# Shaping a minibinder for a Caulobacter YCII-related protein

A helical methionine, flanked by polar and charged side chains, marks this site on a YCII-related domain-containing protein from an unclassified Caulobacter.

Target sequence: MKYILMMQYPAAGGDVPSMDQWPQAAVQAHMEHLRLFREEFTTSGEMIVTHALAGPDDARFVRARQGAAPEVTDGPFPETKEFLAGYVIVDVDTAERAYYAASRWSEGPGPDGAPLNLPVEVRRIMWASGEDM

Starting 71-residue minibinder: DLKKRLFRRVLSIAFRVWRKLQRGEKVDDPEEQEVLRFLPPSFSPSSPYFFFYFAFAVFQYLDRLLDRLDR

Predicted structure:
């Protein structure tokens, strides 16, 4: 079963200071956590993809217009409190295994060494494009 | 082990790049230039989203170096 794990990060001015304000040892600890997370699920063969996304300043919304050029507008919407920072796709035997993967990613250490516990949205992938036949 | 040591070397290089960009200093060293190439064109070291770009550059460069060791 394939699941998408989507890390939601607070918009600028959230509870977590920007990493440029963290002690270097805290950044090192967080990066080590990410390395171990990637290694665990790559070694088990459950890791399909992991992608970090550009920040919301680069985001655009595109809407088709009948008989005209597409409408392109800046994102995010002004009232947005969180944004998608990155995603992971895992192939796992149970939903609980997907929740475990999400929890491991979520609990990376923060500026004081305590787990950040960032929210990770978990959704099952029901159909993948390109598998038609 | 070797993978952990390489990771720490790459992380050290990425910290030097990060500090130079924060201070407006030139990124002249060839290894630092390799890390810089993995940063998006819109990258700003003062961005509140710097964390994700920094992690991306570290793991992209590490994965490139690990692929070369396989060959």
């Amino acid at each position: 079963m394939k699941y998408i794990l989507m890390m939601q990060y607070p918009a600028a001015g959230g509870d977590v200071p920007s990493m440029d304000q963290w002690p270097q040892a805290a950044v090192q600890a967080h990066m080590e956590h990410l390395r171990l997370f990637r290694e665990e699920f790559t070694t088990s063969g459950e890791m399909i993809v992991t992608h970090a996304l550009a920040g919301p300043d680069d985001a655009r919304f595109v809407r088709a217009r009948q008989g005209a050029a597409p409408e392109v507008t800046d994102g995010p919407f002004p009232e947005t409190k969180e944004f998608l920072a990155g995603y992971v796709i895992v192939d796992v035997d149970t939903a609980e295994r997907a929740y475990y993967a999400a929890s491991r990613w979520s609990e990376g250490p923060g500026p004081d060494g305590a787990p950040l516990n960032l929210p990770v949205e978990v959704r099952r992938i029901m159909w993948a494009s390109g598998e038609d036949m | 082990d070797l993978k952990k040591r390489l990771f720490r070397r790459v992380l050290s290089i990425a910290f030097r790049v990060w500090r130079k960009l924060q201070r407006g200093e030139k990124v002249d060293d060839p290894e630092e230039q390799e890390v810089l190439r993995f940063l998006p064109p819109s990258f700003s070291p003062s961005s509140p989203y710097f964390f994700f770009y920094f992690a991306f550059a570290v793991f992209q460069y590490l994965d490139r170096l690990l692929d070369r060791l396989d060959r």

All structures here are modelled, so every effect on binding is predicted rather than measured. Target residues are always labelled as such; all others are the binder's.

## L11I+Y53E+F54V

L11 and F54 touch target M31, while Y53 hydrogen-bonds to the backbone of target G55. Would this mutant be a step backward?

Yes, predicted binding worsens sharply. No reliable pose emerges; reduced packing around target M31 may contribute.

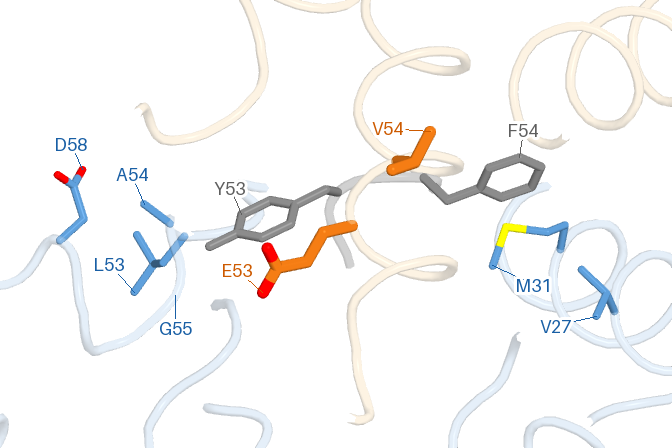
Y53E and F54V near target M31, A54 and G55, with old side chains gray, new ones orange and target residues blue. Each close-up shows one of several predicted models, with close polar atoms joined by dashes; some don't hold up in repeat predictions, and the text doesn't count them.

## Q22Y+Y49S+F59E

Q22 grazes target D20, Y49 covers target G55, P56 and F83, and F59 meets target M31, L34, R35 and R38. Any binding benefit from these substitutions?

None. They are a severe predicted liability, leaving no convincing complex. Losing two aromatic contacts is a plausible cause.

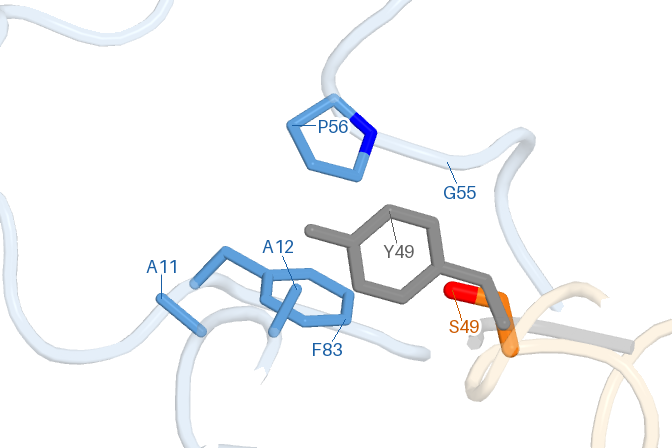
Y49S, overlaid on the earlier pose, beside target G55, P56 and F83.

## F7M+L11Y+S42L+F59Y

F7, L11 and F59 surround target M31; S42 brushes target D58. Is this mutant an improvement or a regression?

A large predicted regression. Its placement is uncertain, but new hydroxyls may suit this nonpolar cluster poorly.

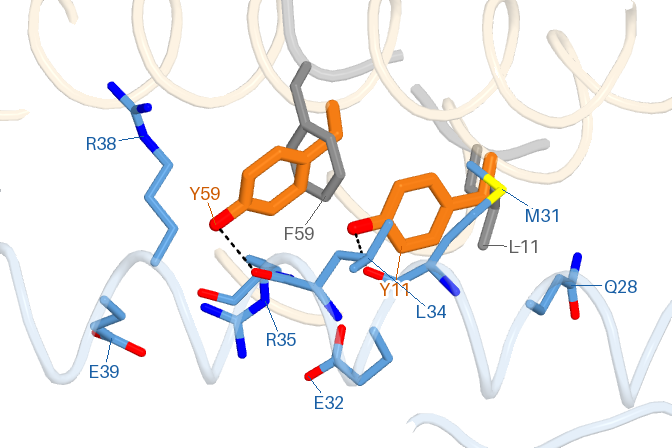
F59Y and L11Y around target Q28, M31 and R35.

## L11F+W18K+Y49F+F52I

L11 touches target Q28 and M31, W18 target D20, Y49 target P56, and F52 target Y9 and A85. Are these substitutions likely to harm binding?

No, they are likely neutral, and the start remains the running best. F49 preserves the ring's contacts, and I52 meets target F83 and A85. F11 extends to target Q24 and V27, perhaps offsetting K18's scant contact.

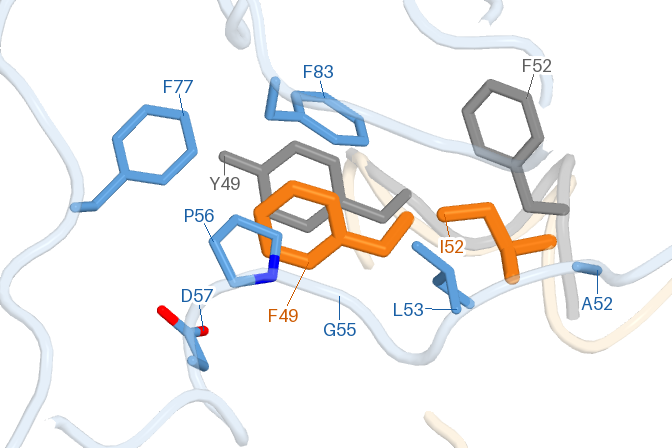
Y49F and F52I near target G55, P56 and F83.

## S12D+W18Y+F52R+Y53D

S12 has no steady partner, W18 rests on target D20, F52 on target Y9 and A85, and Y53 on target A54. Would this be a step backward?

No, a predicted step forward, and all four are kept. In a shifted pose, D12 hydrogen-bonds to target Q24, Y18 to target D20, and R52 to the backbone of target L53 and A85. D53 retains the bond to target G55. Arginine suits backbone carbonyls, though no single substitution can claim the gain.

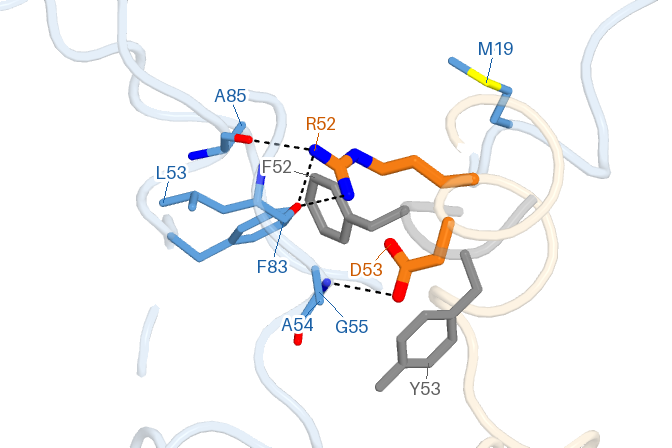
F52R and Y53D near target L53, G55 and A85, with the old binder overlaid on the new pose.

## K3P+S47D+F59K+D67E

K3 lies near target R35, S47 hydrogen-bonds to target D57, F59 covers target M31 and R35, and D67 pairs with target R38. Any binding benefit here?

None; the model predicts a heavy loss and cannot place the binder confidently. D47 and K59 would face like charges, and proline may disturb the first helix.

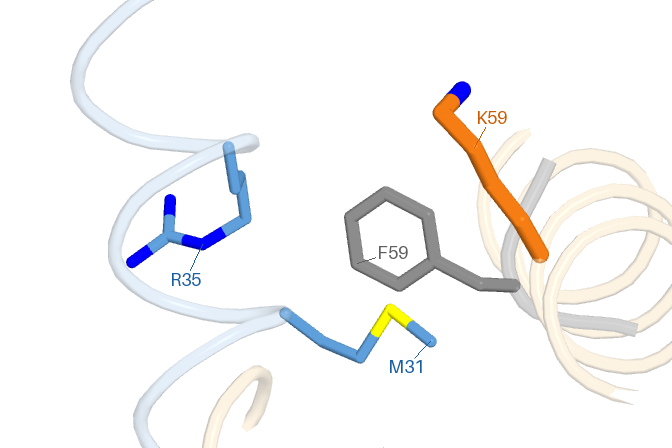
F59K, overlaid on the earlier pose, beside target M31 and R35.

## K3E+D53Q+F59L+D67E

K3 and F59 neighbour target R35, D53 bonds to target G55, and D67 pairs with target R38. Does this mutant improve on the running best or regress?

It regresses badly in the prediction, with no dependable pose. Leucine may be unable to replace F59's broad ring.

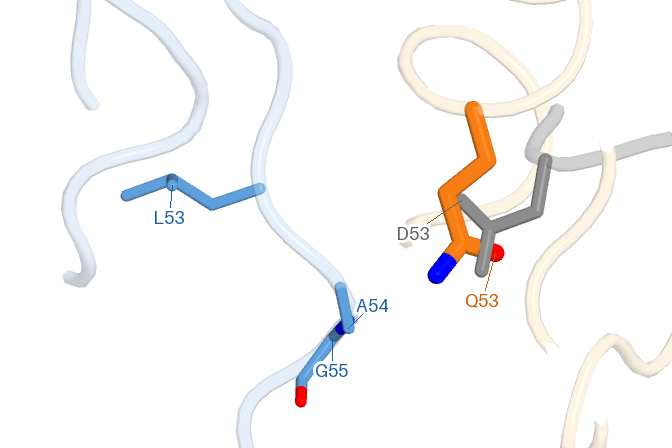
D53Q beside target L53, A54 and G55.

## D1N+F51N

D1 only skims target R35, whereas F51 lies against target M19 and D20. Is this pair likely to be harmful?

Yes, likely very harmful. Docking becomes uncertain, and the lost nonpolar surface of F51 is the stronger suspect.

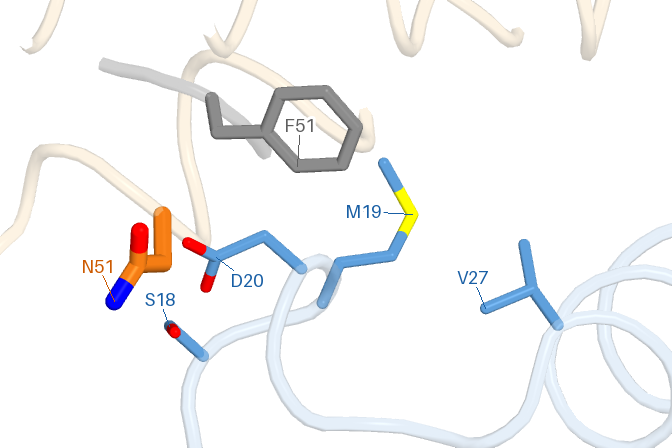
F51N near target M19, D20 and V27.

## F15L+R52H+D53E+F56S

F15 touches target Q24 and V27, R52 and D53 bond to the target's backbone, and F56 contacts target M31, L34 and A52. Would this be a step backward?

No, predicted binding stands about still, and nothing is kept. The pose shifts: H52 meets target M7, Y9 and A85, and E53 holds the bond to target G55. L11 regains target M31, possibly compensating for the smaller L15 and S56.

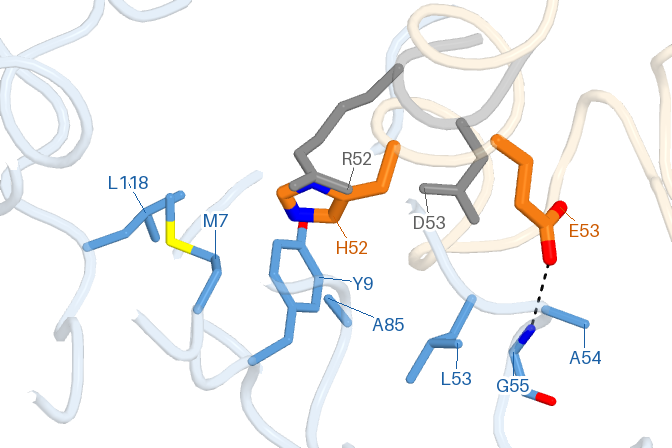
R52H and D53E near target Y9, G55 and A85, with the old binder overlaid on the new pose.

## L11I+Y49H+F59V

L11 meets target V27 and Q28, Y49 bonds to the backbone of target A12, and F59 covers target M31. Any binding benefit from this combination?

None. It is a major predicted liability without a credible pose. Smaller side chains at 49 and 59 probably leave gaps.

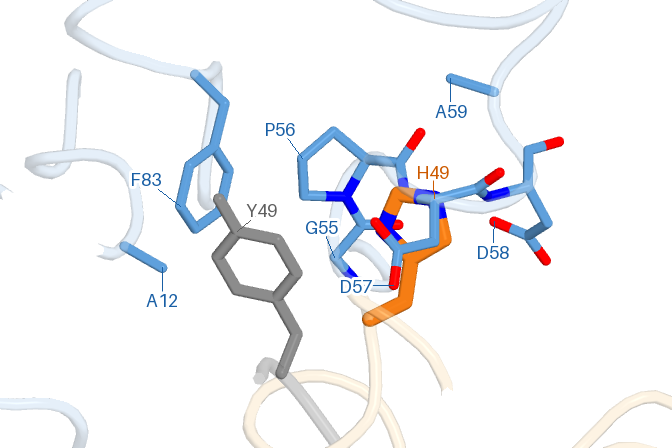
Y49H, overlaid on the earlier pose, among target A12, P56 and F83.

## D1F+F15L

D1 grazes target R35, and F15 spans target Q24 and V27. Is this mutant an improvement or a regression?

A predicted regression. F1 finds no steady partner, and L15 loses target V27, suggesting that leucine's reach is too short.

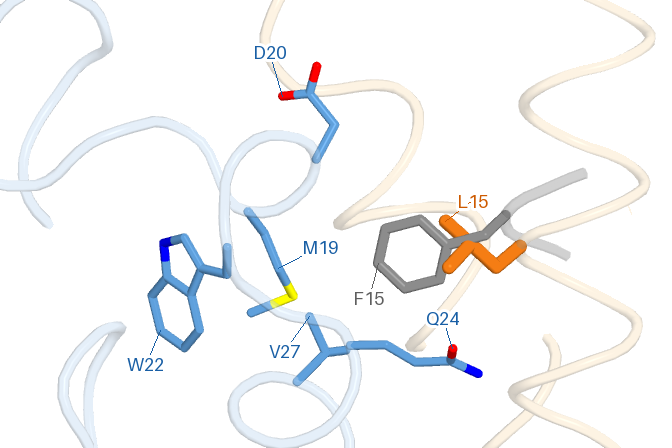
F15L near target Q24 and V27.

## F7A+F15L+R19M+F56Y

F7 touches target R35, F15 target V27, and F56 target M31, L34 and A52; R19 bonds to the backbone of target D20. Is replacing them likely to hurt binding?

Yes, likely a great deal. No trustworthy pose remains, perhaps because the first helix gives up several contacts together.

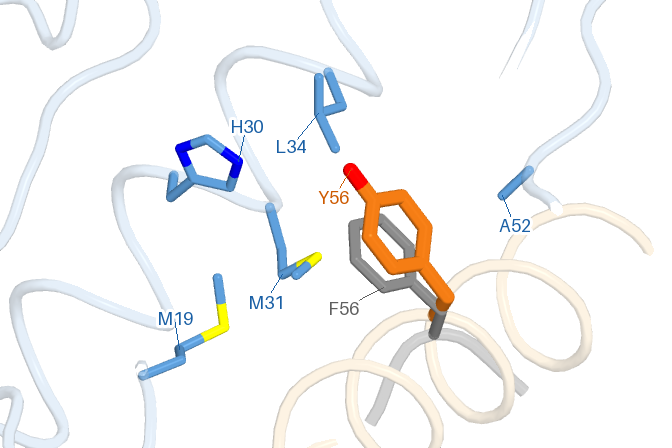
F56Y among target M31, L34 and A52.

## R5E+L62A

Neither R5 nor L62 steadily touches the target. Would changing them be a step backward?

No, a predicted step forward, giving a new running best. Both positions stay out of contact, while S42 gains a hydrogen bond to target D58 and F43 reaches target G55 and D57. Any effect appears indirect.

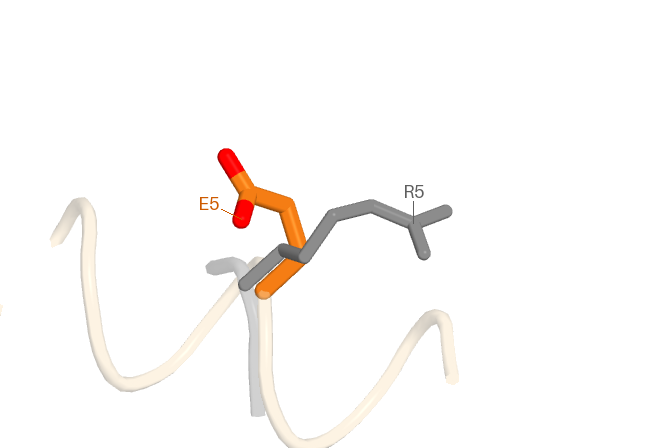
R5E, with no target residue close enough to draw.

## D12K+F15R+P48L

D12 hydrogen-bonds to target Q24, F15 covers target Q24 and V27, and P48 touches target A12. Any binding benefit here?

None. Predicted binding falls steeply, and the pose is unresolved. Long cationic side chains may disrupt both the hydrogen bond and the neighbouring packing.

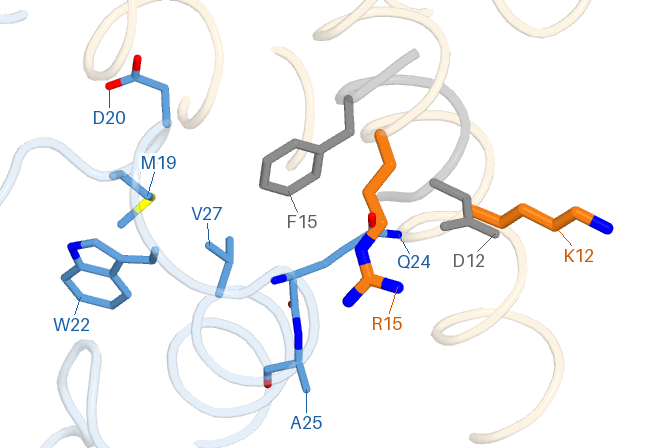
F15R and D12K, overlaid on the earlier pose, near target Q24 and V27.

## F15Y+P48E+R52H

F15 reaches target V27, P48 meets target A12, and R52 bonds to the backbone of target L53 and A85. Is this an improvement or a regression over the running best?

A large predicted regression. E48 still touches target A12, but Y15 loses target V27, and H52 trades the backbone bonds for target Y9. Histidine is tolerated in an earlier mutant, so its cost may depend on its neighbours.

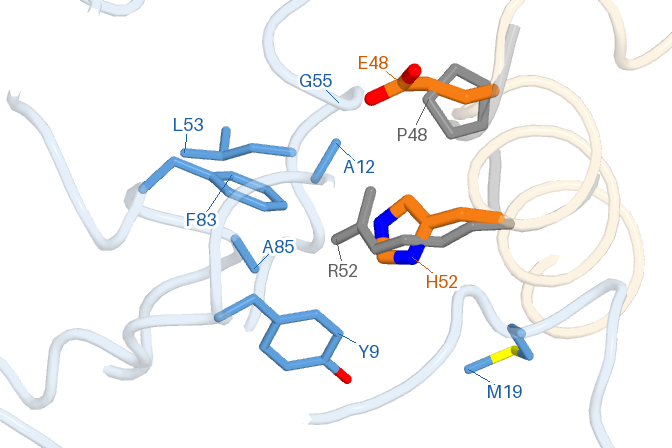
R52H and P48E near target Y9, A12, L53 and A85.

## R8S+R19N+A55M

R8 leans on target Q28, R19 brushes target D20, and A55 scarcely reaches target M31. Are these substitutions likely to be harmful?

No, likely beneficial, and they carry forward. S8 hydrogen-bonds to target Q28, N19 has no steady contact, and M55 grazes target V27 and M31. Serine's fit with the glutamine amide may help, as may a new salt bridge from K3 to target E39.

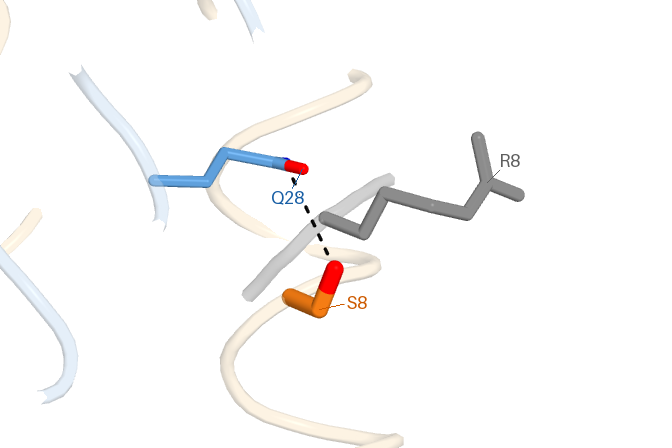
R8S beside target Q28.

## L39I+F43L+R64I+R71Q

F43 lies against target G55, D57 and D58; the other three lack steady contacts. Would this be a step backward?

No, the prediction moves forward, and this becomes the running best. None of the new residues steadily touches the target. F7 picks up target E32, but the contacts leave the gain largely unexplained.

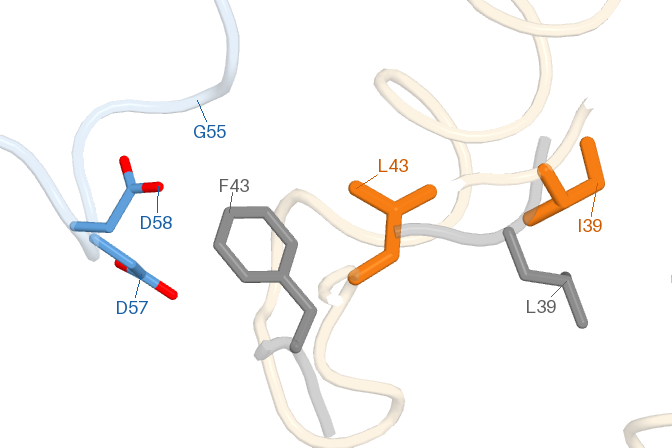
F43L and L39I with target G55, D57 and D58.

## F15A+M55E

F15 and M55 both touch target V27. Any binding benefit from this pair?

None. It is a serious predicted liability. A15 loses contact, E55 sets a charge against target V27, and hydrogen bonds to target Q24 and Q28 disappear. The valine probably favors nonpolar cover.

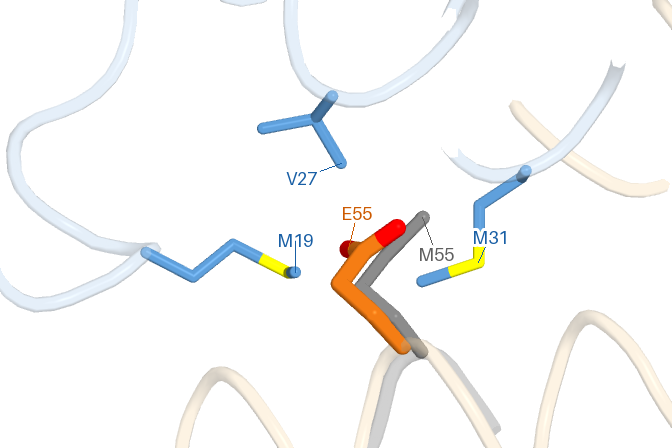
M55E near target M19, V27 and M31.

## K3R+M55I

K3 forms a salt bridge with target E39, and M55 rests on target V27. Is this mutant an improvement or a regression?

A predicted regression. R3 sits near target R35, and I55 contacts target M31 instead. Exchanging charge attraction for repulsion may contribute.

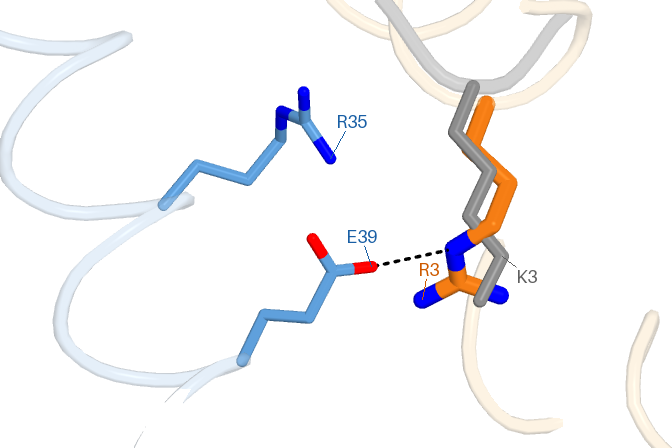
K3R near target R35 and E39.

## What this target wants

The overall best design, predicted to bind far better than the start, carries R5E+R8S+S12D+W18Y+R19N+L39I+F43L+F52R+Y53D+A55M+L62A+R64I+R71Q.

Its sequence: DLKKELFSRVLDIAFRVYNKLQRGEKVDDPEEQEVLRFIPPSLSPSSPYFFRDFMFAVFQYADILLDRLDQ

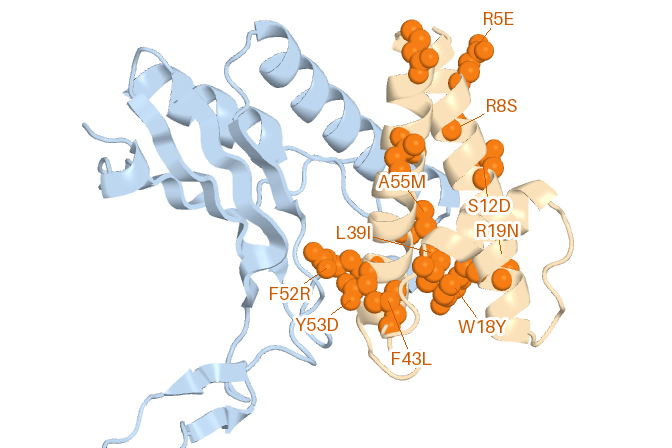
The final complex, with the target pale blue, the binder pale orange and substituted side chains as orange spheres.

The predictions favor nonpolar cover along the target's helix: F7, L11, F56 and F59 around target M31, and F15, F51 and M55 over target V27. Position 49 favors tyrosine or phenylalanine against target G55, P56 and F83.

Around this core, they favor matched polar partners: S8 for target Q28, D12 for target Q24, S47 for target D57, and R52 and D53 for the target's backbone. K3 and D63 supply opposite charges for target E39 and R38, respectively.

Because the substitutions come in groups, individual preferences remain inferences. Still, the predictions argue against replacing F59, shrinking the rings at 49 or 51, putting charge against target V27, and bringing like charges beside target R35 or D57.